Scientist: The target is a cupin domain-containing protein from Chloroflexota: MNDNNFLSSGMVDPVEMLPGVHRRTMVTTDDMMLVEITLDKGAVVPMHRHANHQVGYVISGEIELTIDGVVRVCKPGDSYAMPGNVDHRALAVTDCLVIDIFAPPREDYR

The starting binder is a nanobody, numbered sequentially along its chain: DVQLQESGGGLVQAGGSLRLSCAASGSISSMDVVGWWRQAPGKEREFVARIEIGFPPLLADSVKGRFTISIDSAENTLALQMNRLKPEDTAVYYCFAAREPLYWGQGTQVTVSS

This is the structural model for those sequences.
Amino acid sequence: MNDNNFLSSGMVDPVEMLPGVHRRTMVTTDDMMLVEITLDKGAVVPMHRHANHQVGYVISGEIELTIDGVVRVCKPGDSYAMPGNVDHRALAVTDCLVIDIFAPPREDYR
Amino acid sequence: DVQLQESGGGLVQAGGSLRLSCAASGSISSMDVVGWWRQAPGKEREFVARIEIGFPPLLADSVKGRFTISIDSAENTLALQMNRLKPEDTAVYYCFAAREPLYWGQGTQVTVSS
């Protein structure tokens, strides 16, 4: 059994990807990668796209997502999906914590 | 590799103005997002202003109406015009630019005295 099948947030150092946006790459399998993202209030992930399919879930705070031109404020308990190559953007309305899952894994996040 | 250098900080009386500049070694106008964050003593870093490609400039609520952010393409600089300064604006101000990867400046101190 690979000991990397279990990780706690405290075991992973955050990487600042953008101002006020930090990633913790958590567990990864051949087909899926789970990433913990924190965003400080006012932080933005600019409009972009990637081939990886992405789904996510809001743990805390409020995040405004633009997905394929549709804008929604997501709150704790809400989920979202960015199919591969769909344009999306994120704006932190408050400090927020989300979980994102990528399929296939984001190689640049390993 | 882009290097950023802030200037224009200093000591100013409440109600006064300062203009911060951020000079870049690479093209600022080609970045996905550029802007300013600040950090007061003993506080977390907070958003001040940004310019994102395809969007109007955005200011934090606490500075909206008092601060203006702009890019001077000819000088390749990012500017923050700060008017009607308050003691609460006292902080180190950092410019940033991002287009994978993220670049930060070293910071410039702004002190607003009563």

All structures and outcomes here are computed predictions, unverified by measurement.

True or false: E52Q, in the binder's CDR2 loop, makes it a weaker binder of the target.

Colleague: True, it is predicted to become much weaker. The binder's E52 rests against target P46 and R89 and forms a salt bridge with that arginine. Glutamine has a similar shape but no charge, so losing the charge pair is the likely cause. The candidate has no reliably predicted placement on the target, and E52 stays.

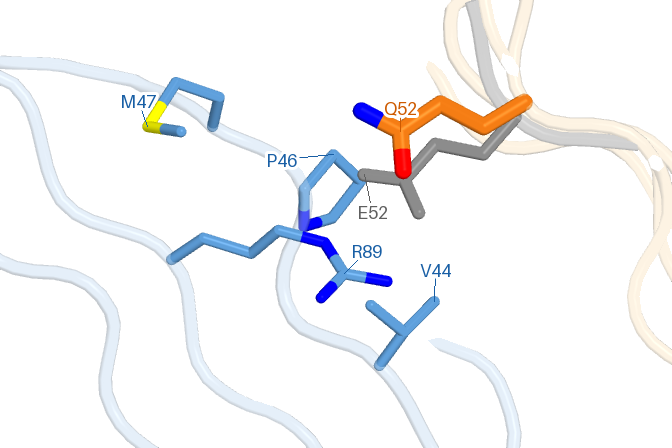
E52Q laid onto the parent's pose near target V44, P46, M47 and R89, with the old side chain gray, the new one orange and target residues blue. The close-ups each come from a single predicted structure, whose polar contacts are dashed; the description keeps to bonds found in a majority of the models.

Scientist: Is it true that the L58A candidate, also changed in CDR2, binds more poorly than the parent sequence?

Colleague: No, it is predicted to bind far more strongly. Neither leucine nor alanine at binder position 58 keeps a consistent contact with the target, so the contacts don't explain the gain. A smaller side chain might let the loop settle differently, but that is conjecture. L58A becomes part of the parent sequence.

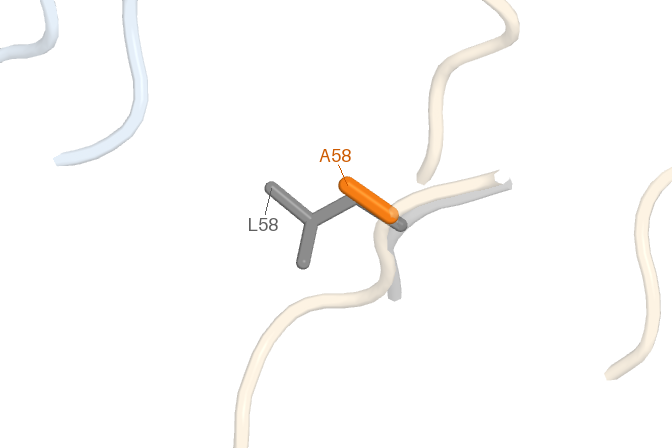
L58A in the binder, with no target residue near enough to be drawn.

Scientist: What happens to binding with F96M, in CDR3?

Colleague: It likely goes down sharply. The binder's F96 lies against target P19. Methionine still reaches that proline, though elsewhere binder E52 loses its packing against target R89. Aromatic rings often sit well against proline, and a flexible chain may be a poor substitute for that flat surface even when it is hydrophobic. F96 stays.

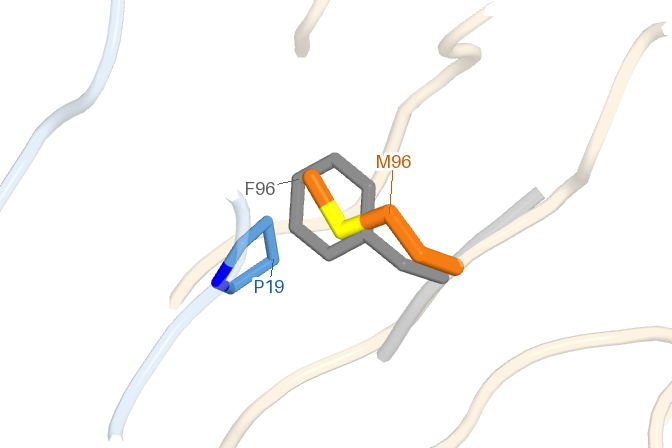
F96M beside target P19.

Scientist: Does F96K reduce the binder's affinity for the target?

Colleague: Yes, predicted affinity falls steeply. Where phenylalanine covers target P19, lysine leaves the binder without a convincing bound arrangement. It removes the ring, as methionine does, and also brings a charge to a nonpolar contact. Together, the two candidates suggest that this spot favors an aromatic face.

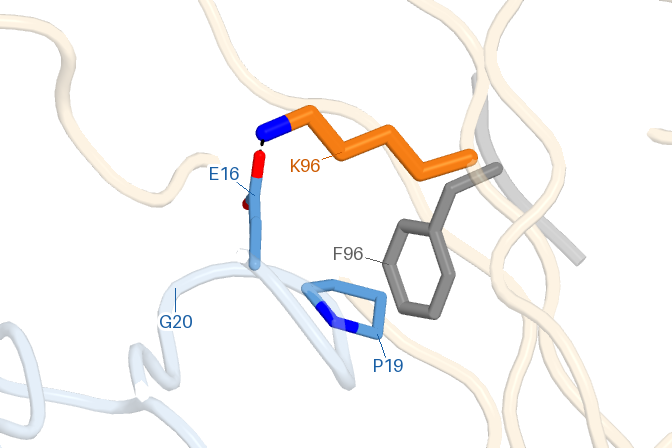
F96K with target E16, P19 and G20.

Scientist: Does R50Q, in CDR2, weaken or strengthen binding?

Colleague: It greatly weakens predicted binding. The binder's R50 donates a hydrogen bond to the backbone of target G42 and lies along V44, although it also sits near the like charge of target R89. Glutamine would remove that repulsion, yet no dependable complex emerges. I infer that arginine's reach and hydrogen bonding are worth more than the repulsion costs, and R50 stays.

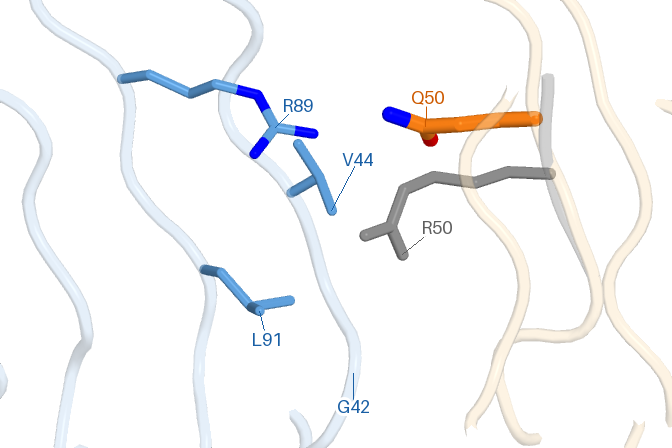
R50Q with target G42, V44, R89 and L91.

Scientist: How does L102N, in CDR3, compare with the parent sequence in affinity?

Colleague: It is predicted to fall short. The binder's L102 touches a run of target residues, E16, M17, L18 and P19. Asparagine gains a hydrogen bond to the M17 backbone but packs only against L18. Binder E52 also comes off target P46, while binder E100 is no longer near the like charge of target D108. The new hydrogen bond apparently doesn't repay the lost nonpolar contact, so leucine stays.

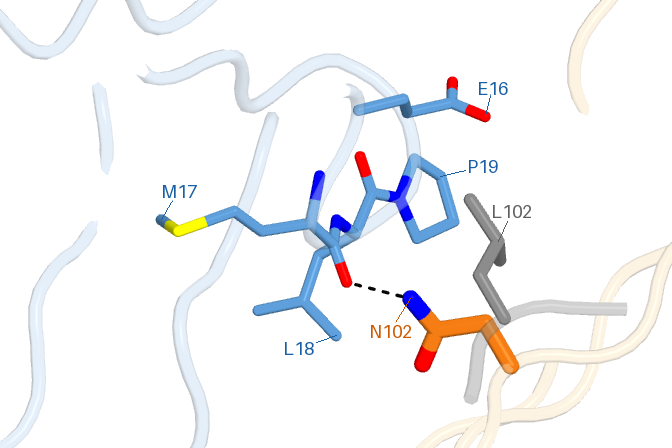
L102N alongside target E16, M17, L18 and P19.

Scientist: True or false: E52L makes the nanobody a weaker binder.

Colleague: True, it is expected to be far weaker. Leucine could in principle replace glutamate's packing against target P46, but it cannot form the salt bridge to R89. The candidate's position on the target is uncertain, which suggests that hydrophobic bulk alone isn't enough here.

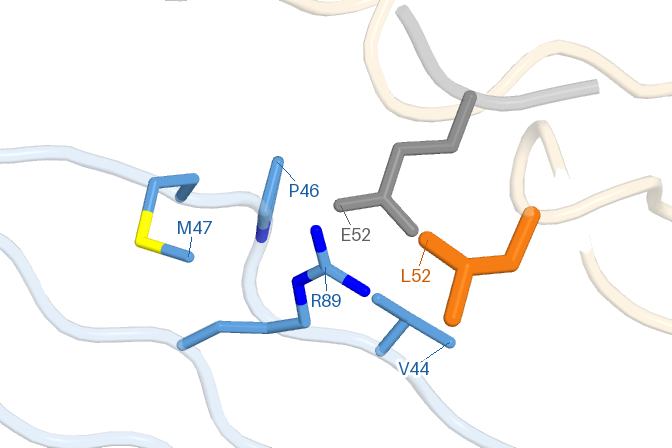
E52L among target V44, P46, M47 and R89.

Scientist: Is it true that E52D binds more poorly than the parent sequence?

Colleague: Yes, much more poorly in the prediction, with no trustworthy binding geometry. Aspartate keeps the negative charge but is one methylene shorter. Pairing with target R89 while touching P46 therefore seems to take glutamate's length as well as its charge.

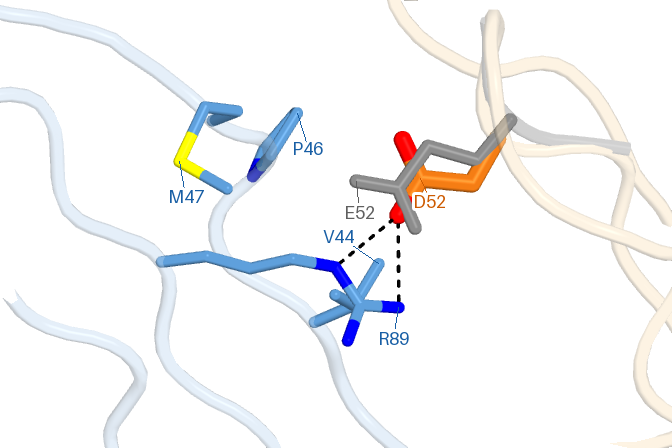
E52D with target V44, P46, M47 and R89.

Scientist: What happens to binding in the E52Y candidate?

Colleague: It likely drops a long way. Tyrosine offers a ring and a hydroxyl in place of the carboxylate that pairs with target R89, and the complex is too uncertain to read new contacts from. Its bulk may add to the cost of losing the salt bridge. The parent sequence keeps E52.

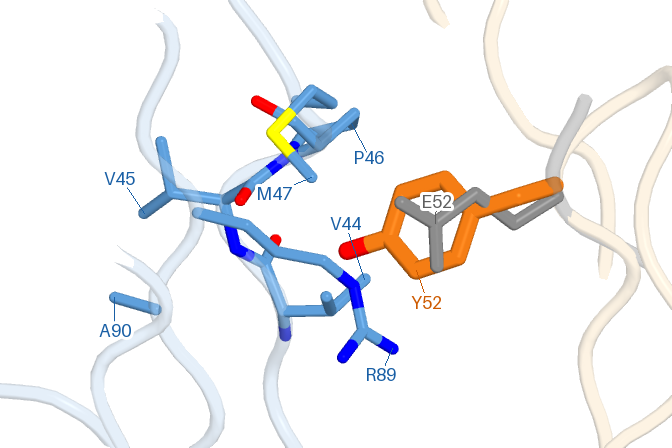
E52Y laid onto the parent's pose, with target residues including V44, P46, M47 and R89.

Scientist: Does F55W, in CDR2, reduce affinity for the target?

Colleague: No, predicted affinity seems steady. The binder's F55 leans against target R89, and tryptophan does the same. Either ring suits an arginine, whose flat, positive end can associate with an aromatic face. The larger ring brings no evident benefit, so the change isn't carried forward.

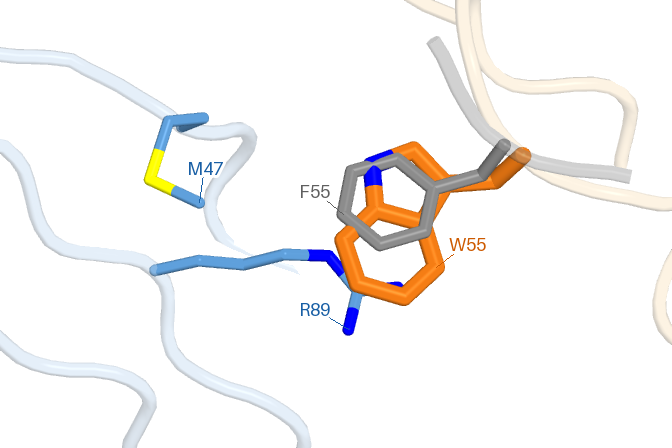
F55W near target M47 and R89.

Scientist: Does F55Y weaken or strengthen binding?

Colleague: It strengthens modelled binding. Tyrosine sits against target R89 just as phenylalanine does, and no new contact accounts for the gain. Its hydroxyl may suit the polar surroundings of the arginine while the ring preserves the packing. F55Y joins L58A in the parent sequence.

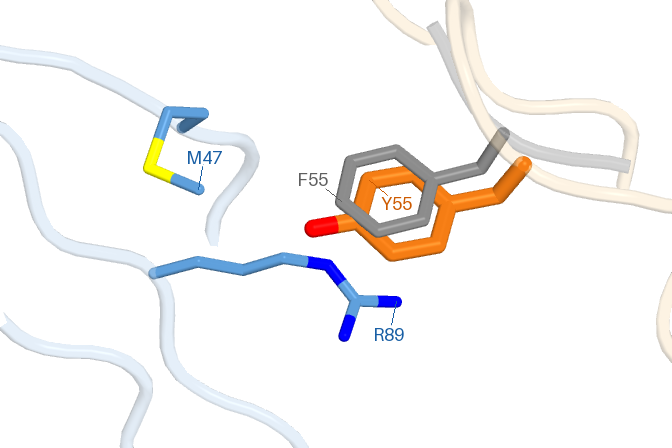
F55Y beside target M47 and R89.

Scientist: How does the R50K candidate compare with this parent sequence?

Colleague: Its predicted affinity falls far short, and it finds no well-defined seat on the target. Lysine keeps the positive charge but lacks arginine's broad, flat group of hydrogen-bond donors. Since glutamine also fares badly, the contacts with target V44 and the G42 backbone probably depend on arginine's particular shape.

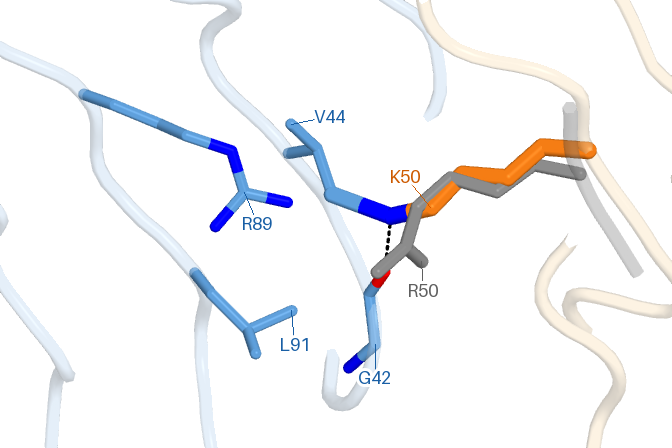
R50K near target G42, V44, R89 and L91.

Scientist: True or false: Y55D weakens the binder's hold on the target.

Colleague: True, the predicted hold is much weaker. An acid near target R89 might look attractive, but aspartate makes no lasting target contact, whereas tyrosine lies against that arginine. Binder E52 also loses its contact with target P46. The short side chain apparently cannot replace the ring's surface, and Y55 stays.

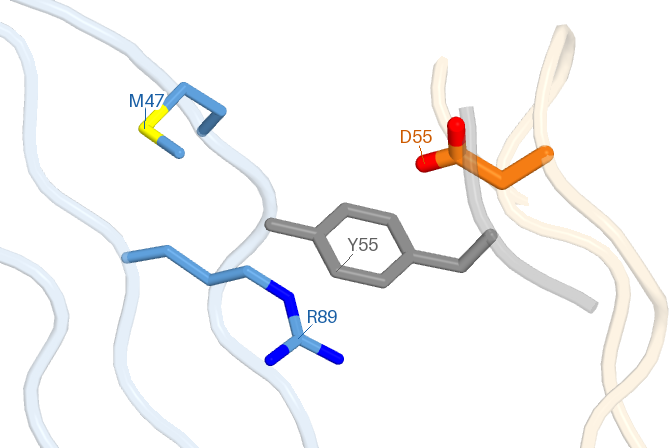
Y55D with target M47 and R89.

Scientist: Is it true that V33T, in CDR1, binds more poorly than the parent sequence?

Colleague: Yes, its computed binding is weaker. The binder's V33 fits against target P46, while threonine only grazes it, and binder E52 loses touch with the same proline. Threonine is close to valine in shape but swaps a methyl for a hydroxyl, so this contact seems to prefer a fully nonpolar partner. Valine stays.

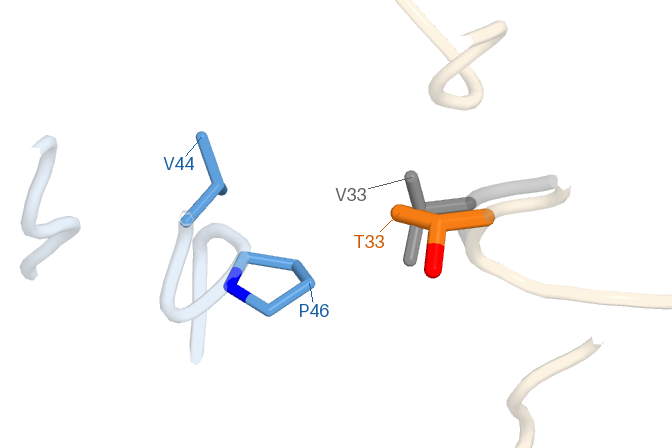
V33T next to target V44 and P46.

Scientist: What happens to binding with D32G, next door in CDR1?

Colleague: It likely goes down a great deal. The binder's D32 also rests on target P46, and glycine, having no side chain, keeps no stable target contact. Lost packing and a more flexible loop could both contribute. This candidate doesn't tell us whether aspartate's charge matters, but D32 stays.

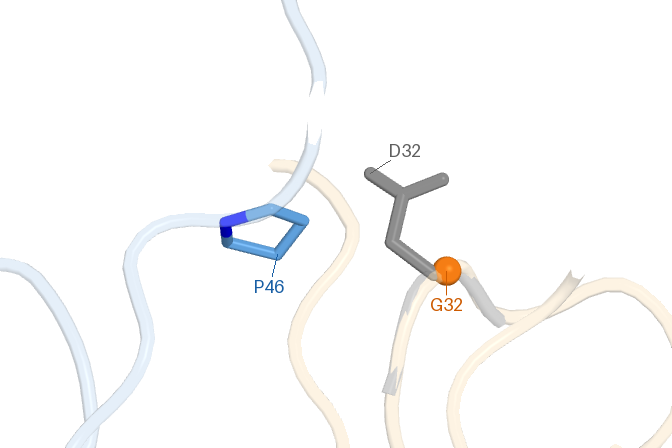
D32G beside target P46.

Scientist: Does E52L reduce affinity now that the parent sequence carries Y55?

Colleague: Yes, predicted affinity again decreases sharply. In this parent, binder E52 touches target V44 and P46 and still forms its salt bridge with R89. With leucine, the binder cannot be placed with any certainty. Tyrosine's contact with the same arginine doesn't appear to make the charge pair dispensable.

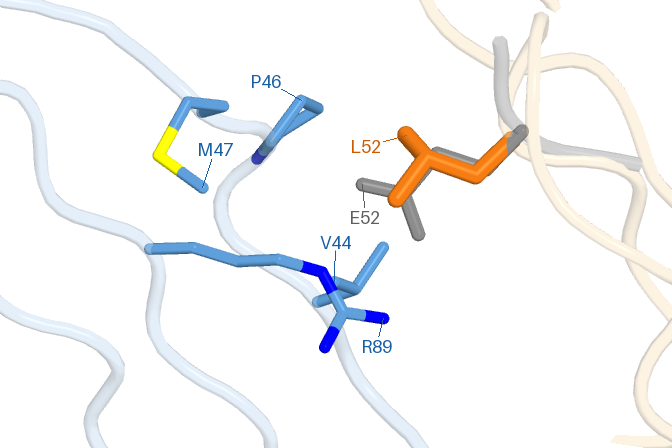
E52L laid onto the parent's pose among target V44, P46, M47 and R89.

Scientist: Does L102N weaken or strengthen binding in this parent sequence?

Colleague: It weakens predicted binding here too. Leucine's contacts with target E16, L18 and P19 give way to packing against L18 and a hydrogen bond to the M17 backbone. Elsewhere, binder V33 gains a contact with target V44, and binder E52 loses one with P46. The repeat supports the idea that broad packing matters more here than that hydrogen bond, and the change is dropped.

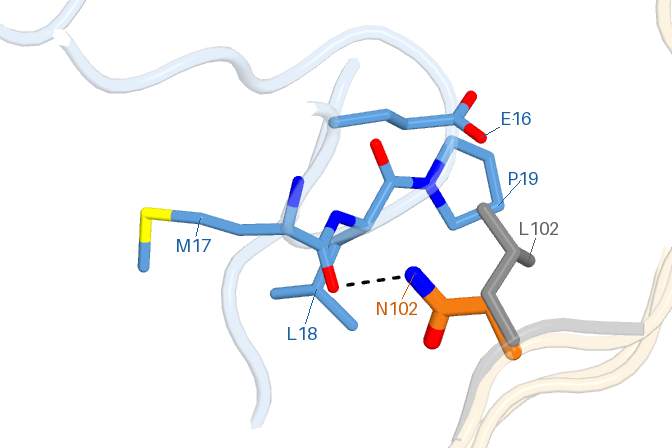
L102N with target E16, M17, L18 and P19.

Scientist: How does L102P compare with the parent sequence in affinity?

Colleague: It is predicted to outperform it. Proline preserves leucine's contacts with target E16, L18 and P19, and neighboring CDR3 residues join in: binder A98 meets target P19, and binder E100 meets M17. Proline's ring is nonpolar and restricts the backbone, so it may hold the loop in a shape that fits this stretch more closely. L102P is carried forward.

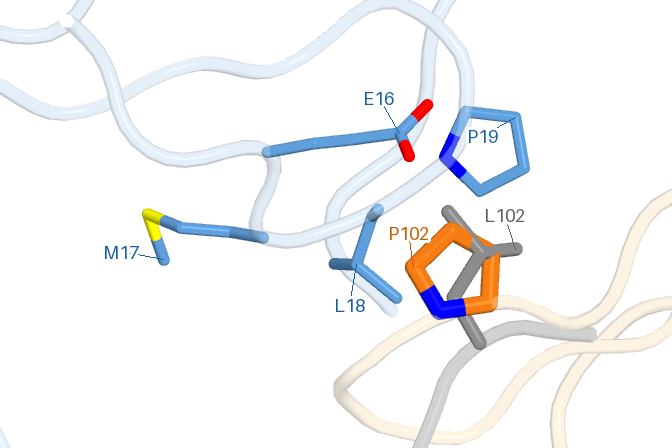
L102P alongside target E16, M17, L18 and P19.

Scientist: True or false: Y55K makes the nanobody a weaker binder.

Colleague: True, it is predicted to become weaker. Lysine still lies against target R89, but it puts a positive charge beside another where tyrosine offers an aromatic face. Repulsion and the missing ring are both plausible costs. With aspartate also unfavorable, this position seems to want a ring more than either charge, so Y55 stays.

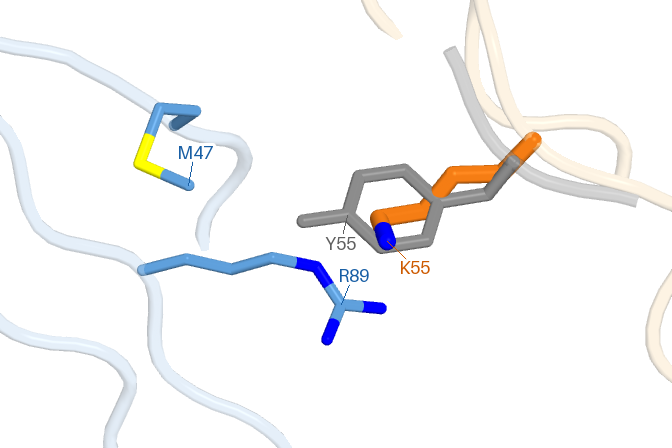
Y55K near target M47 and R89.

Scientist: Which design is best overall?

Colleague: The one carrying L58A, F55Y and L102P, which is predicted to bind far better than the starting nanobody and has a confidently modelled interface. Its sequence is: DVQLQESGGGLVQAGGSLRLSCAASGSISSMDVVGWWRQAPGKEREFVARIEIGYPPALADSVKGRFTISIDSAENTLALQMNRLKPEDTAVYYCFAAREPPYWGQGTQVTVSS

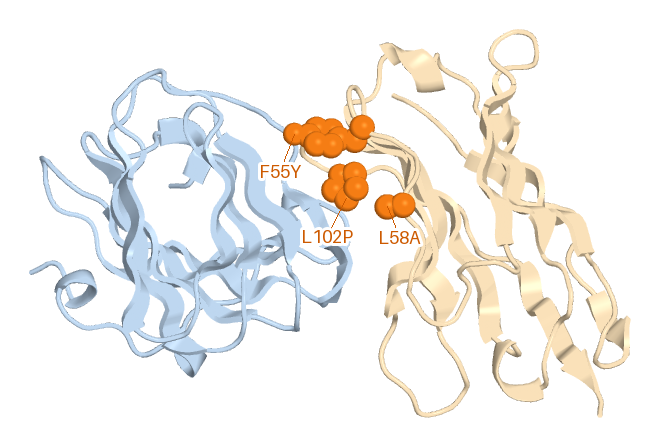
The whole final complex, with the target pale blue, the binder pale orange and the side chains changed by L58A, F55Y and L102P as orange spheres.

Scientist: What does this target want from a binder?

Colleague: The predictions favor covering two patches. Around target G42, V44, P46 and R89, they favor binder R50 to reach the G42 backbone, E52 to pair with R89, and an aromatic ring at 55 against that arginine, with tyrosine the best of those tried. Binder D32 and a nonpolar V33 cover P46.

Along target E16 to P19, they favor the ring of binder F96 against P19 and a nonpolar residue at 102, preferably proline, with A98 and E100 alongside. In the final complex, binder E100 also forms a salt bridge with target R23. The binder's framework contributes too: W37 and W104 touch target P19, W104 hydrogen-bonds to E16, and F47 lies against G42, though no candidate tests those positions. Away from direct contact, alanine is favored over leucine at binder position 58.

The predictions argue against replacing the binder's R50 or E52, even with the same charge, and against giving up the rings at 55 and 96. They also disfavor trading nonpolar packing for polar groups at 33 and 102, or removing the side chain at 32.